The target was an acyl carrier protein from Burkholderiaceae, with this sequence: MADREFIDAFAALLEVPAERITDSFVMAEEAVWDSLAFLSTIALIDTHYQRVVDPVAIQSVVTFGELKRLIHAVEV

The starting binder was an antibody Fv, made of a heavy and a light variable domain: VH: EVQLVESGGGVVQPGGSLRLSCAASGFDFNMYDMSWIRQAPGKGLEWVSGIEVVLGKTYYRDSVKGRFTISRDNSRKTLYLQMNSLRAEDTAVYYCAREDIEIGTGRWLDYWGQGTTVTVSS VL: DIVMTQTPLSLPVTPGEPASISCRSNQDLLRPFGSNSLEWYLQKPGQSPRLLIYKASNRASGVPDRFSGSGAGTDFTLRISRVEAEDVGVYYCMQSKRTPFTFGQGTKVDIK

This is the structural model for those sequences.
């Protein structure tokens, strides 16, 4: 499933255990959540979902659950 | 042709304030994170502060938190460091540097200015 | 904070001979996609620092191929295959994985 592969890669990017990447996970609370992590996440979304999310839209995302909803909303 | 030119250094008494500027040219300033690094006389390099473009986050070494404020003006292509409550140990040459990013793999300080000297003495 | 330790702190060299500088981190500098967040800088006398090596092993633009970087994780090496007189100065490693970015103490390379 693309979501599972994405969660594993995202957890690796942030250097946290994958079980922490739940819908309530707050990216901005992680010290590693910086420009590199942010831009790398956009590239990772493209790799796993073949979608390019708007960076402005991602800036307003607080939780991983919100991130997932944003990713899946781009499809339309 | 990337150029970074620091200014605003000088001699100040302890407890005083200075504002450093870093004028950027030869690249799209709006696309790059920036850092300040300092070097006390006869000592090594010490990263002081950084500012991001995309997330707008600012970062400080612990010894300057609450006293120093990094900011940028993208329309003027200028990075700033406001230094308040200055101490003798803040005496150093202050460099600005551009951060380059390779998505997924890393970041580094690829261009440095010539430095501006701050002396805090009683 | 990630602590960077350089050895030696002073390195007298003979032109034409190889030189090596060691940099050790108290934390793993490996990023998730296999790159190491370790840079090398040279500060020549009277000059500002200049980037030599990024991501442990990549030479920056305009850096001669006698400079090479190696290592991974916590142990890194800068090697100069044949030292030239213009290579004198202070060499610093820096980790760029976590803020605050931190430098080694510097290695002063000087001609014997």
């Amino acid at each position: 499933m693309a979501d599972r592969e994405f969660i594993d890669a995202f957890a690796a990017l942030l250097e946290v255990p994958a079980e922490r990447i739940t819908d309530s996970f707050v990216m901005a609370e992680e010290a590693v959540w910086d420009s590199l992590a942010f831009l790398s996440t956009i590239a990772l979304i493209d790799t796993h979902y073949q979608r390019v999310v708007d960076p402005v839209a991602i800036q307003s995302v607080v939780t991983f659950g919100e991130l997932k909803r944003l990713i899946h909303a781009v499809e339309v | 042709e990337v150029q970074l030119v620091e200014s605003g250094g000088g001699v100040v008494q302890p407890g005083g304030s200075l504002r450093l500027s870093c004028a950027a040219s030869g690249f799209d300033f709006n696309m790059y994170d920036m850092s300040w690094i300092r070097q006390a006389p006869g000592k090594g390099l010490e990263w002081v502060s950084g500012i991001e473009v995309v997330l707008g986050k600012t970062y400080y070494r612990d010894s300057v938190k609450g006293r120093f404020t990094i900011s940028r003006d993208n329309s003027r292509k200028t990075l700033y460091l406001q230094m308040n409550s200055l101490r003798a140990e803040d005496t150093a040459v202050y460099y600005c540097a551009r951060e380059d990013i390779e998505i997924g793999t890393g970041r580094w300080l690829d261009y440095w200015g010539q430095g501006t000297t701050v002396t805090v003495s009683s | 904070d990630i602590v960077m330790t350089q050895t030696p702190l002073s390195l007298p060299v003979t032109p034409g001979e190889p030189a090596s500088i060691s940099c050790r981190s108290n934390q793993d500098l490996l990023r998730p996609f296999g790159s190491n967040s370790l840079e090398w800088y040279l500060q020549k006398p009277g000059q500002s620092p200049r980037l030599l090596i990024y991501k442990a092993s990549n030479r920056a633009s305009g850096v001669p191929d006698r400079f090479s970087g190696s290592g991974a994780g916590t142990d890194f090496t800068l090697r100069i295959s044949r030292v030239e007189a213009e290579d004198v100065g202070v060499y610093y490693c820096m980790q760029s994985k976590r803020t605050p970015f931190t430098f080694g103490q510097g290695t002063k390379v000087d001609i014997k």

The site took in target A9 to E15, the stretch from A28 to L44, and Q59. Its helices offered hydrophobic side chains such as L13, L36, F38 and L39, while its loops carried the acidic E15 and D34. Every structure here was computed, and every statement about binding was inferred from those models, with nothing measured. Residues are numbered sequentially along each chain, without an antibody numbering scheme.

At the start, heavy CDR-H2 lay against target W33 to F38, and CDR-H3 against S35, L39 and S40. Heavy D33 hydrogen-bonded to target S35, and heavy R107 formed a salt bridge with D34. The light chain rested on target A12, L13 and L36, and paired its K97 and R98 with target E15. This Fv was our running best to begin with, and each design was built on the running best and compared with it.

We begin in CDR-L1 with light F33→Y, which left predicted binding about the same. The phenylalanine had packed against target L13, and tyrosine offered the same ring with a hydroxyl added. The model could not place this design reliably, so the hydroxyl's role stayed unknown, and we kept phenylalanine.

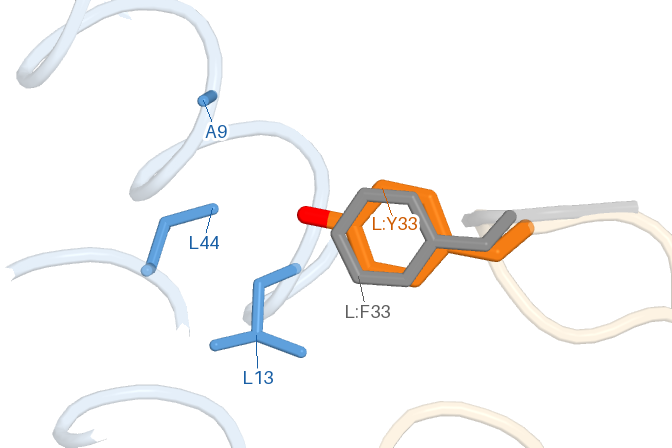
Light F33→Y near target A9, L13 and L44, with the old side chain in gray, the new one in orange and target residues in blue. Only one of the repeated predictions is pictured each time, with dashes for its possible hydrogen bonds; the text counts only contacts that most of the models share.

Heavy I103→L, in CDR-H3, was predicted to bind worse. The isoleucine had rested against target L39 and S40. Leucine is just as large but branches farther from the backbone, so shape may have mattered here, although there was no trustworthy pose to check that against. Isoleucine stayed.

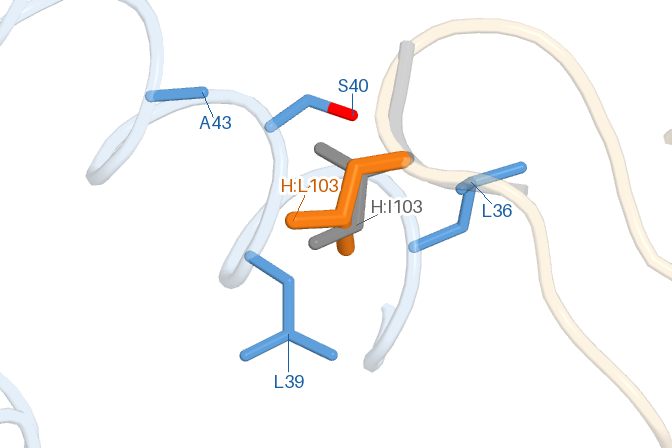
Heavy I103→L beside target L36, L39, S40 and A43.

In CDR-H2, heavy Y59→F gave a predicted loss. The tyrosine had only grazed target W33 and D34, and the edit removed its hydroxyl. With such light contact beforehand and an uncertain pose afterward, the contacts did not explain the result. The edit was dropped.

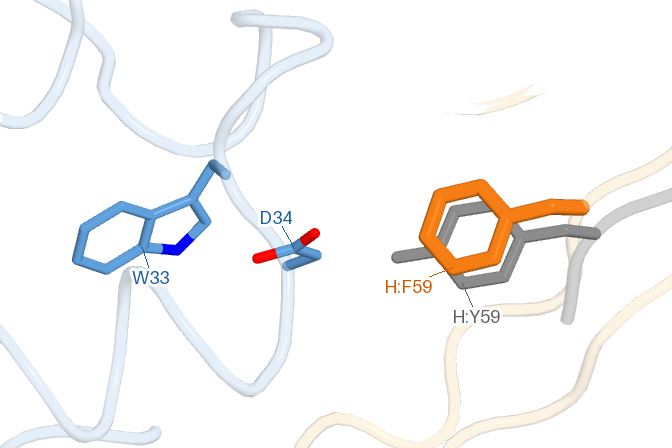
Heavy Y59→F with target W33 and D34.

Back in CDR-H3, heavy G106→A was predicted to bind worse and was set aside. The glycine had made only glancing contact with target L36, and the new design had no dependable pose. Glycine allows backbone angles that other residues resist, so even a methyl group might have strained or crowded the loop.

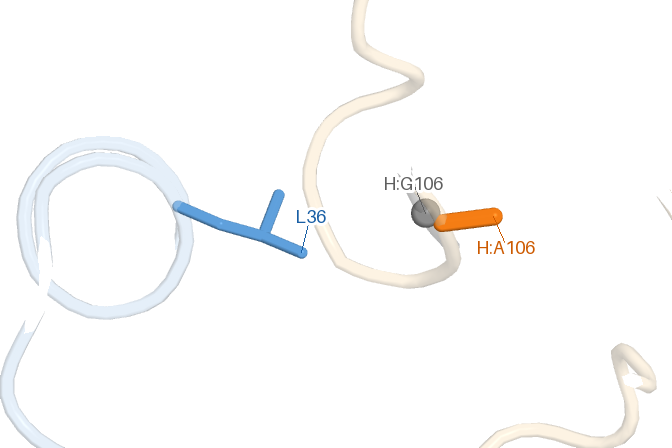
Heavy G106→A next to target L36.

Light R98→K, in CDR-L3, made no real difference to predicted binding. The arginine had formed a salt bridge with target E15. Lysine preserved the positive charge, which could account for the tie, but the pose was too uncertain to show whether the bridge survived. We retained arginine.

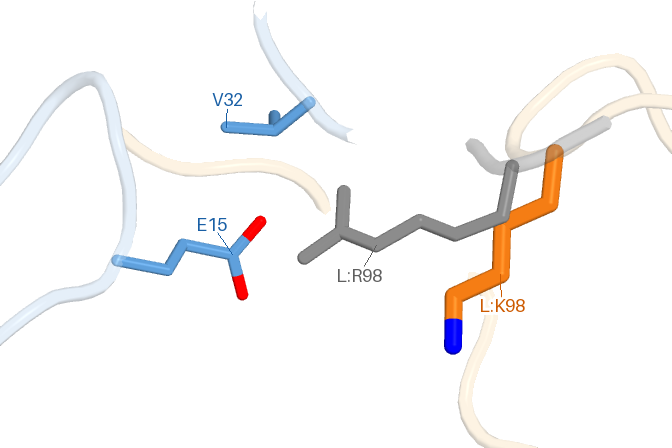
Light R98→K with target E15 and V32.

Heavy G106→Q brought a predicted loss. A long polar side chain replaced the glycine that had brushed target L36, and again no reliable pose emerged. Since a small nonpolar replacement had also fared badly, the likelier reading was that this position needed glycine's flexibility or its lack of bulk. The running best was still the starting Fv.

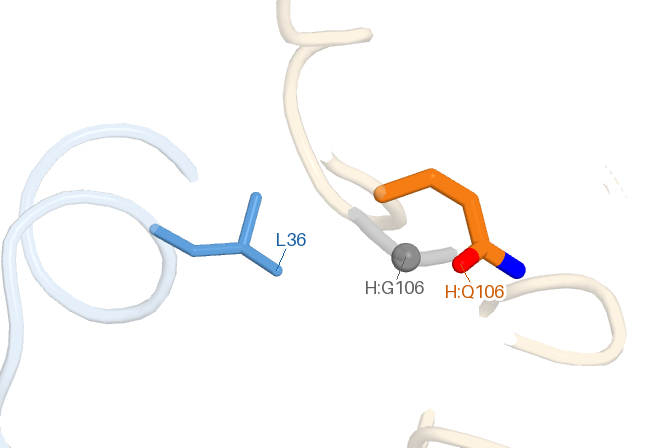
Heavy G106→Q alongside target L36.

With heavy V54→Y, in CDR-H2, the design was predicted to bind better. Valine had packed against target F38 and made a backbone hydrogen bond to Q59. Tyrosine kept both and also reached L39, so the larger ring plausibly covered more of this hydrophobic helix face. Elsewhere, heavy I101 picked up target L36, while heavy E52 now sat close to the like charge of target D34. This became the running best.

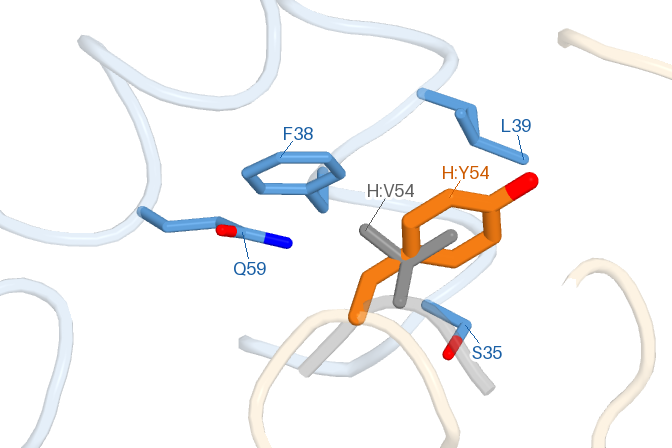
Heavy V54→Y among target S35, F38, L39 and Q59.

At the same position, heavy Y54→H was predicted to bind about equally well. Histidine reproduced the packing on target F38 and L39 and the backbone hydrogen bond to Q59. That suggested a flat aromatic ring was enough, with no special need for the tyrosine hydroxyl. Tyrosine remained in place.

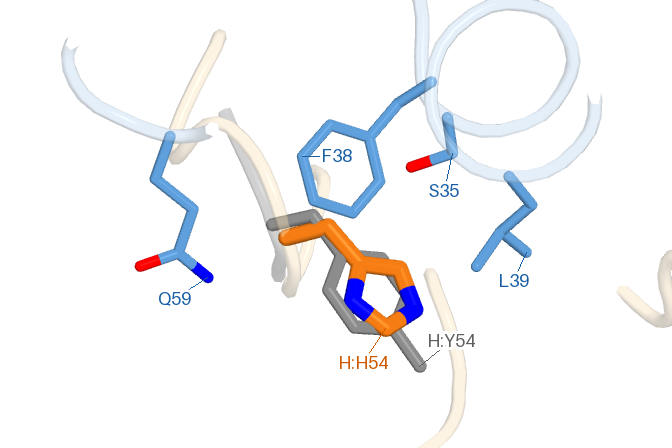
Heavy Y54→H among target S35, F38, L39 and Q59.

Heavy G104→L, in CDR-H3, produced a predicted gain. The glycine had hydrogen-bonded to target S40 through its backbone. Leucine held that bond and added side-chain packing against S40 and L44, probably burying nonpolar surface that glycine could not reach. Unlike heavy G106, this glycine could evidently give way to a side chain, and L104 joined Y54 in the running best.

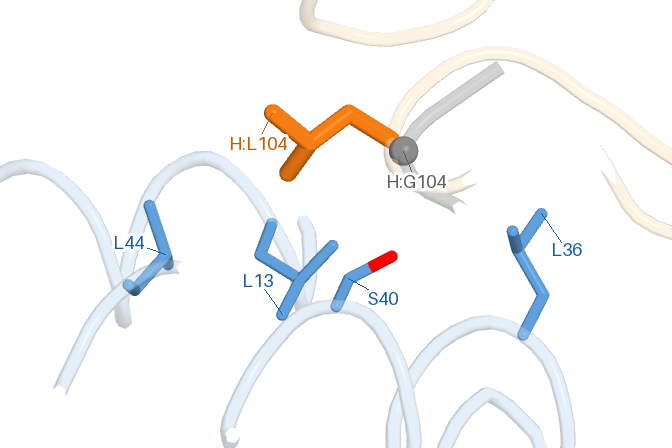
Heavy G104→L with target L13, L36, S40 and L44.

Next came heavy E52→G in CDR-H2, which was predicted to bind better. The glutamate had hydrogen-bonded to the backbone of target S35, but it had also pressed against D34, putting negative charge beside negative charge. Glycine gave up those interactions and only skimmed S35, while heavy Y54 now packed against that serine. Relief of the repulsion, perhaps helped by the extra room, seemed to outweigh the lost hydrogen bond. We carried the edit forward.

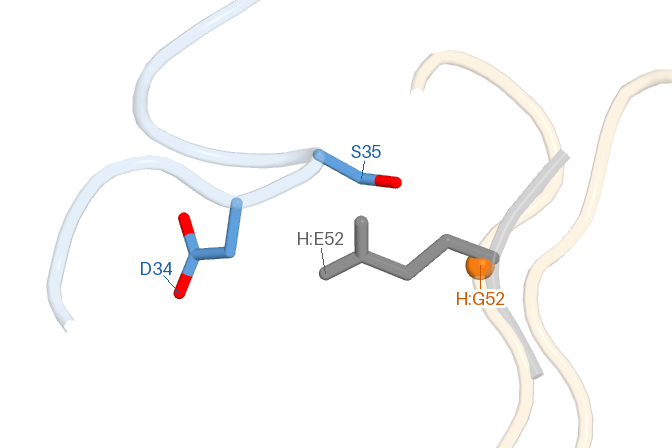
Heavy E52→G beside target D34 and S35.

For heavy K57→V, also in CDR-H2, the result was a predicted loss. In the running best, lysine hydrogen-bonded to the backbone of target E30 and W33. Valine, short and without a side-chain donor, made no consistent contact with the target. Heavy Y54 also lost its packing on target S35, although light R31 gained contact with L36. The lysine's long reach and positive tip probably suited this acidic loop, and it stayed.

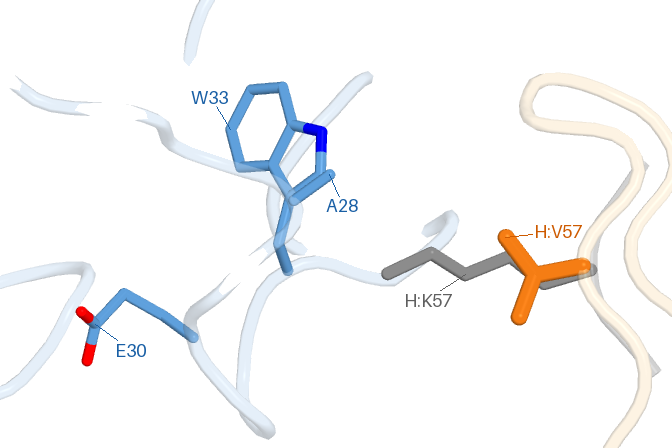
Heavy K57→V with target A28, E30 and W33.

Light F33→Y, now made on the running best with its heavy-chain edits, again left predicted binding essentially unchanged. This time the pose could be read: the ring still lay against target L13, and the tyrosine added a hydrogen bond to the backbone of A9. That bond may only have repaid the cost of taking a hydroxyl out of water. We stayed with phenylalanine.

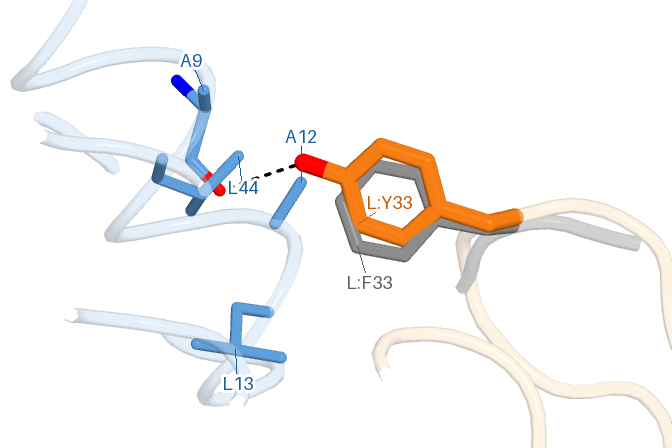
Light F33→Y near target A9, A12, L13 and L44.

One position earlier, light P32→F was also level with the running best in predicted binding. Proline had touched target A12 and E15, whereas phenylalanine touched only A12. Across the interface, heavy K57 gained a hydrogen bond to the backbone of target A28. The larger ring found no new partner, the changes may have offset each other, and proline was kept.

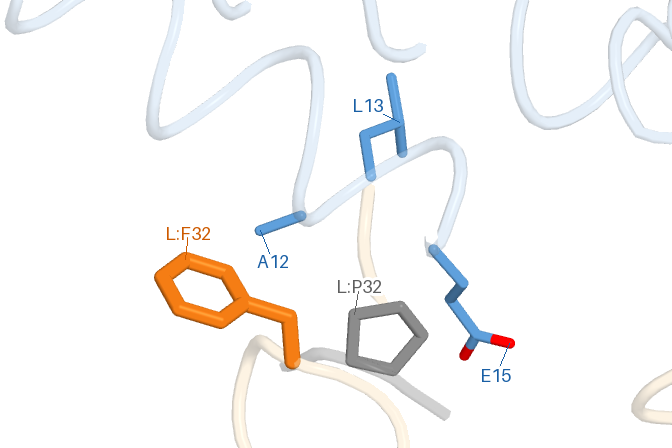
Light P32→F with target A12, L13 and E15.

Heavy I101→L, in CDR-H3, was predicted to bind neither better nor worse. Isoleucine had packed against target S35, L36 and L39, and leucine kept the latter two. Those hydrophobic contacts presumably mattered more than the one with serine. The swap that had been costly at heavy 103 was tolerated here, but it was not adopted.

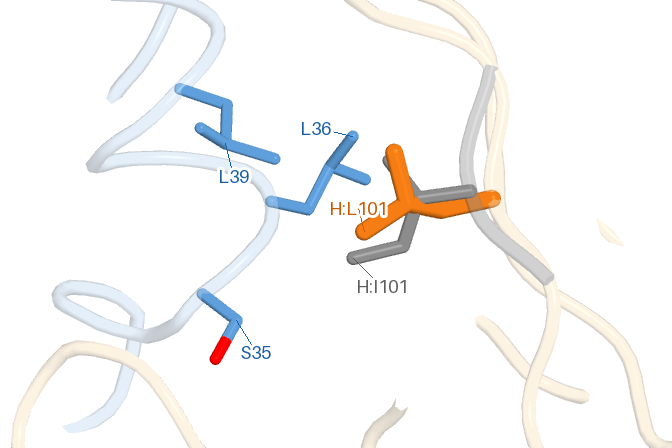
Heavy I101→L against target S35, L36 and L39.

Heavy Y54→E was predicted to bind worse. Glutamate still reached target F38 and L39 and kept the backbone hydrogen bond to Q59, but it lost the packing on S35. Reaching the patch was apparently not enough: a carboxylate is costly to bury against hydrophobic residues, and it lacks the flat ring shared by tyrosine and histidine. Tyrosine was retained.

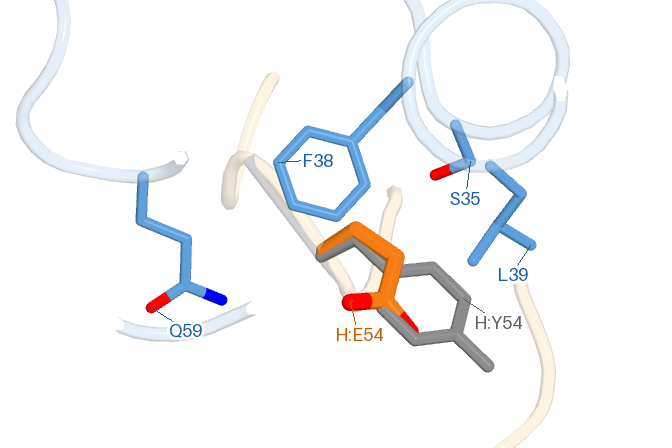
Heavy Y54→E among target S35, F38, L39 and Q59.

The best design overall therefore carried heavy E52→G/V54→Y/G104→L, with the light chain unchanged. It was predicted to bind far better than the starting Fv, and its interface was modelled with confidence.

Its sequences were: VH: EVQLVESGGGVVQPGGSLRLSCAASGFDFNMYDMSWIRQAPGKGLEWVSGIGVYLGKTYYRDSVKGRFTISRDNSRKTLYLQMNSLRAEDTAVYYCAREDIEILTGRWLDYWGQGTTVTVSS VL: DIVMTQTPLSLPVTPGEPASISCRSNQDLLRPFGSNSLEWYLQKPGQSPRLLIYKASNRASGVPDRFSGSGAGTDFTLRISRVEAEDVGVYYCMQSKRTPFTFGQGTKVDIK

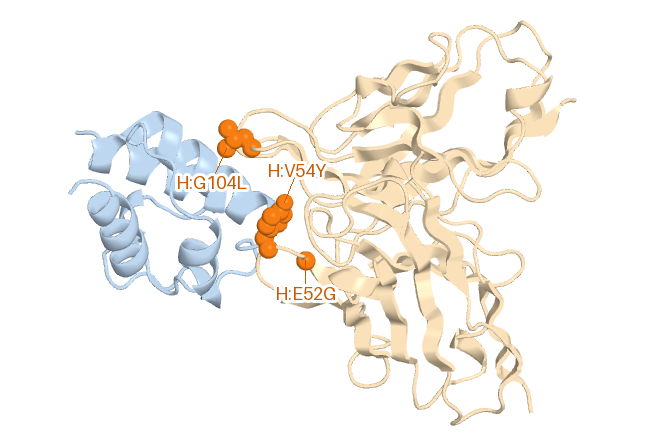
The whole final complex, with the target in pale blue, the binder in pale orange and the side chains that differ from the start as orange spheres.

So what did this target want? Along its hydrophobic helix, the predictions favored an aromatic ring, tyrosine or histidine, at heavy 54 over target F38 and L39, and leucine at heavy 104 reaching target L44. Either isoleucine or leucine served at heavy 101, while heavy 103 preferred isoleucine. On the light chain, phenylalanine or tyrosine at 33 covered target L13 equally well.

Around the acidic loops, the predictions favored lysine at heavy 57 and glycine over glutamate at heavy 52. The final model also kept salt bridges from heavy R107 to target D34 and from light K97 and R98 to target E15, along with heavy D33 bonding to target S35 and heavy L55 packing on W33, D34 and F38, though the need for these was never directly tested. The predictions argued against an acid beside target D34 or over F38 and L39, against trading heavy K57 for a short nonpolar residue, against removing the hydroxyl of heavy Y59, and against adding a side chain at heavy 106.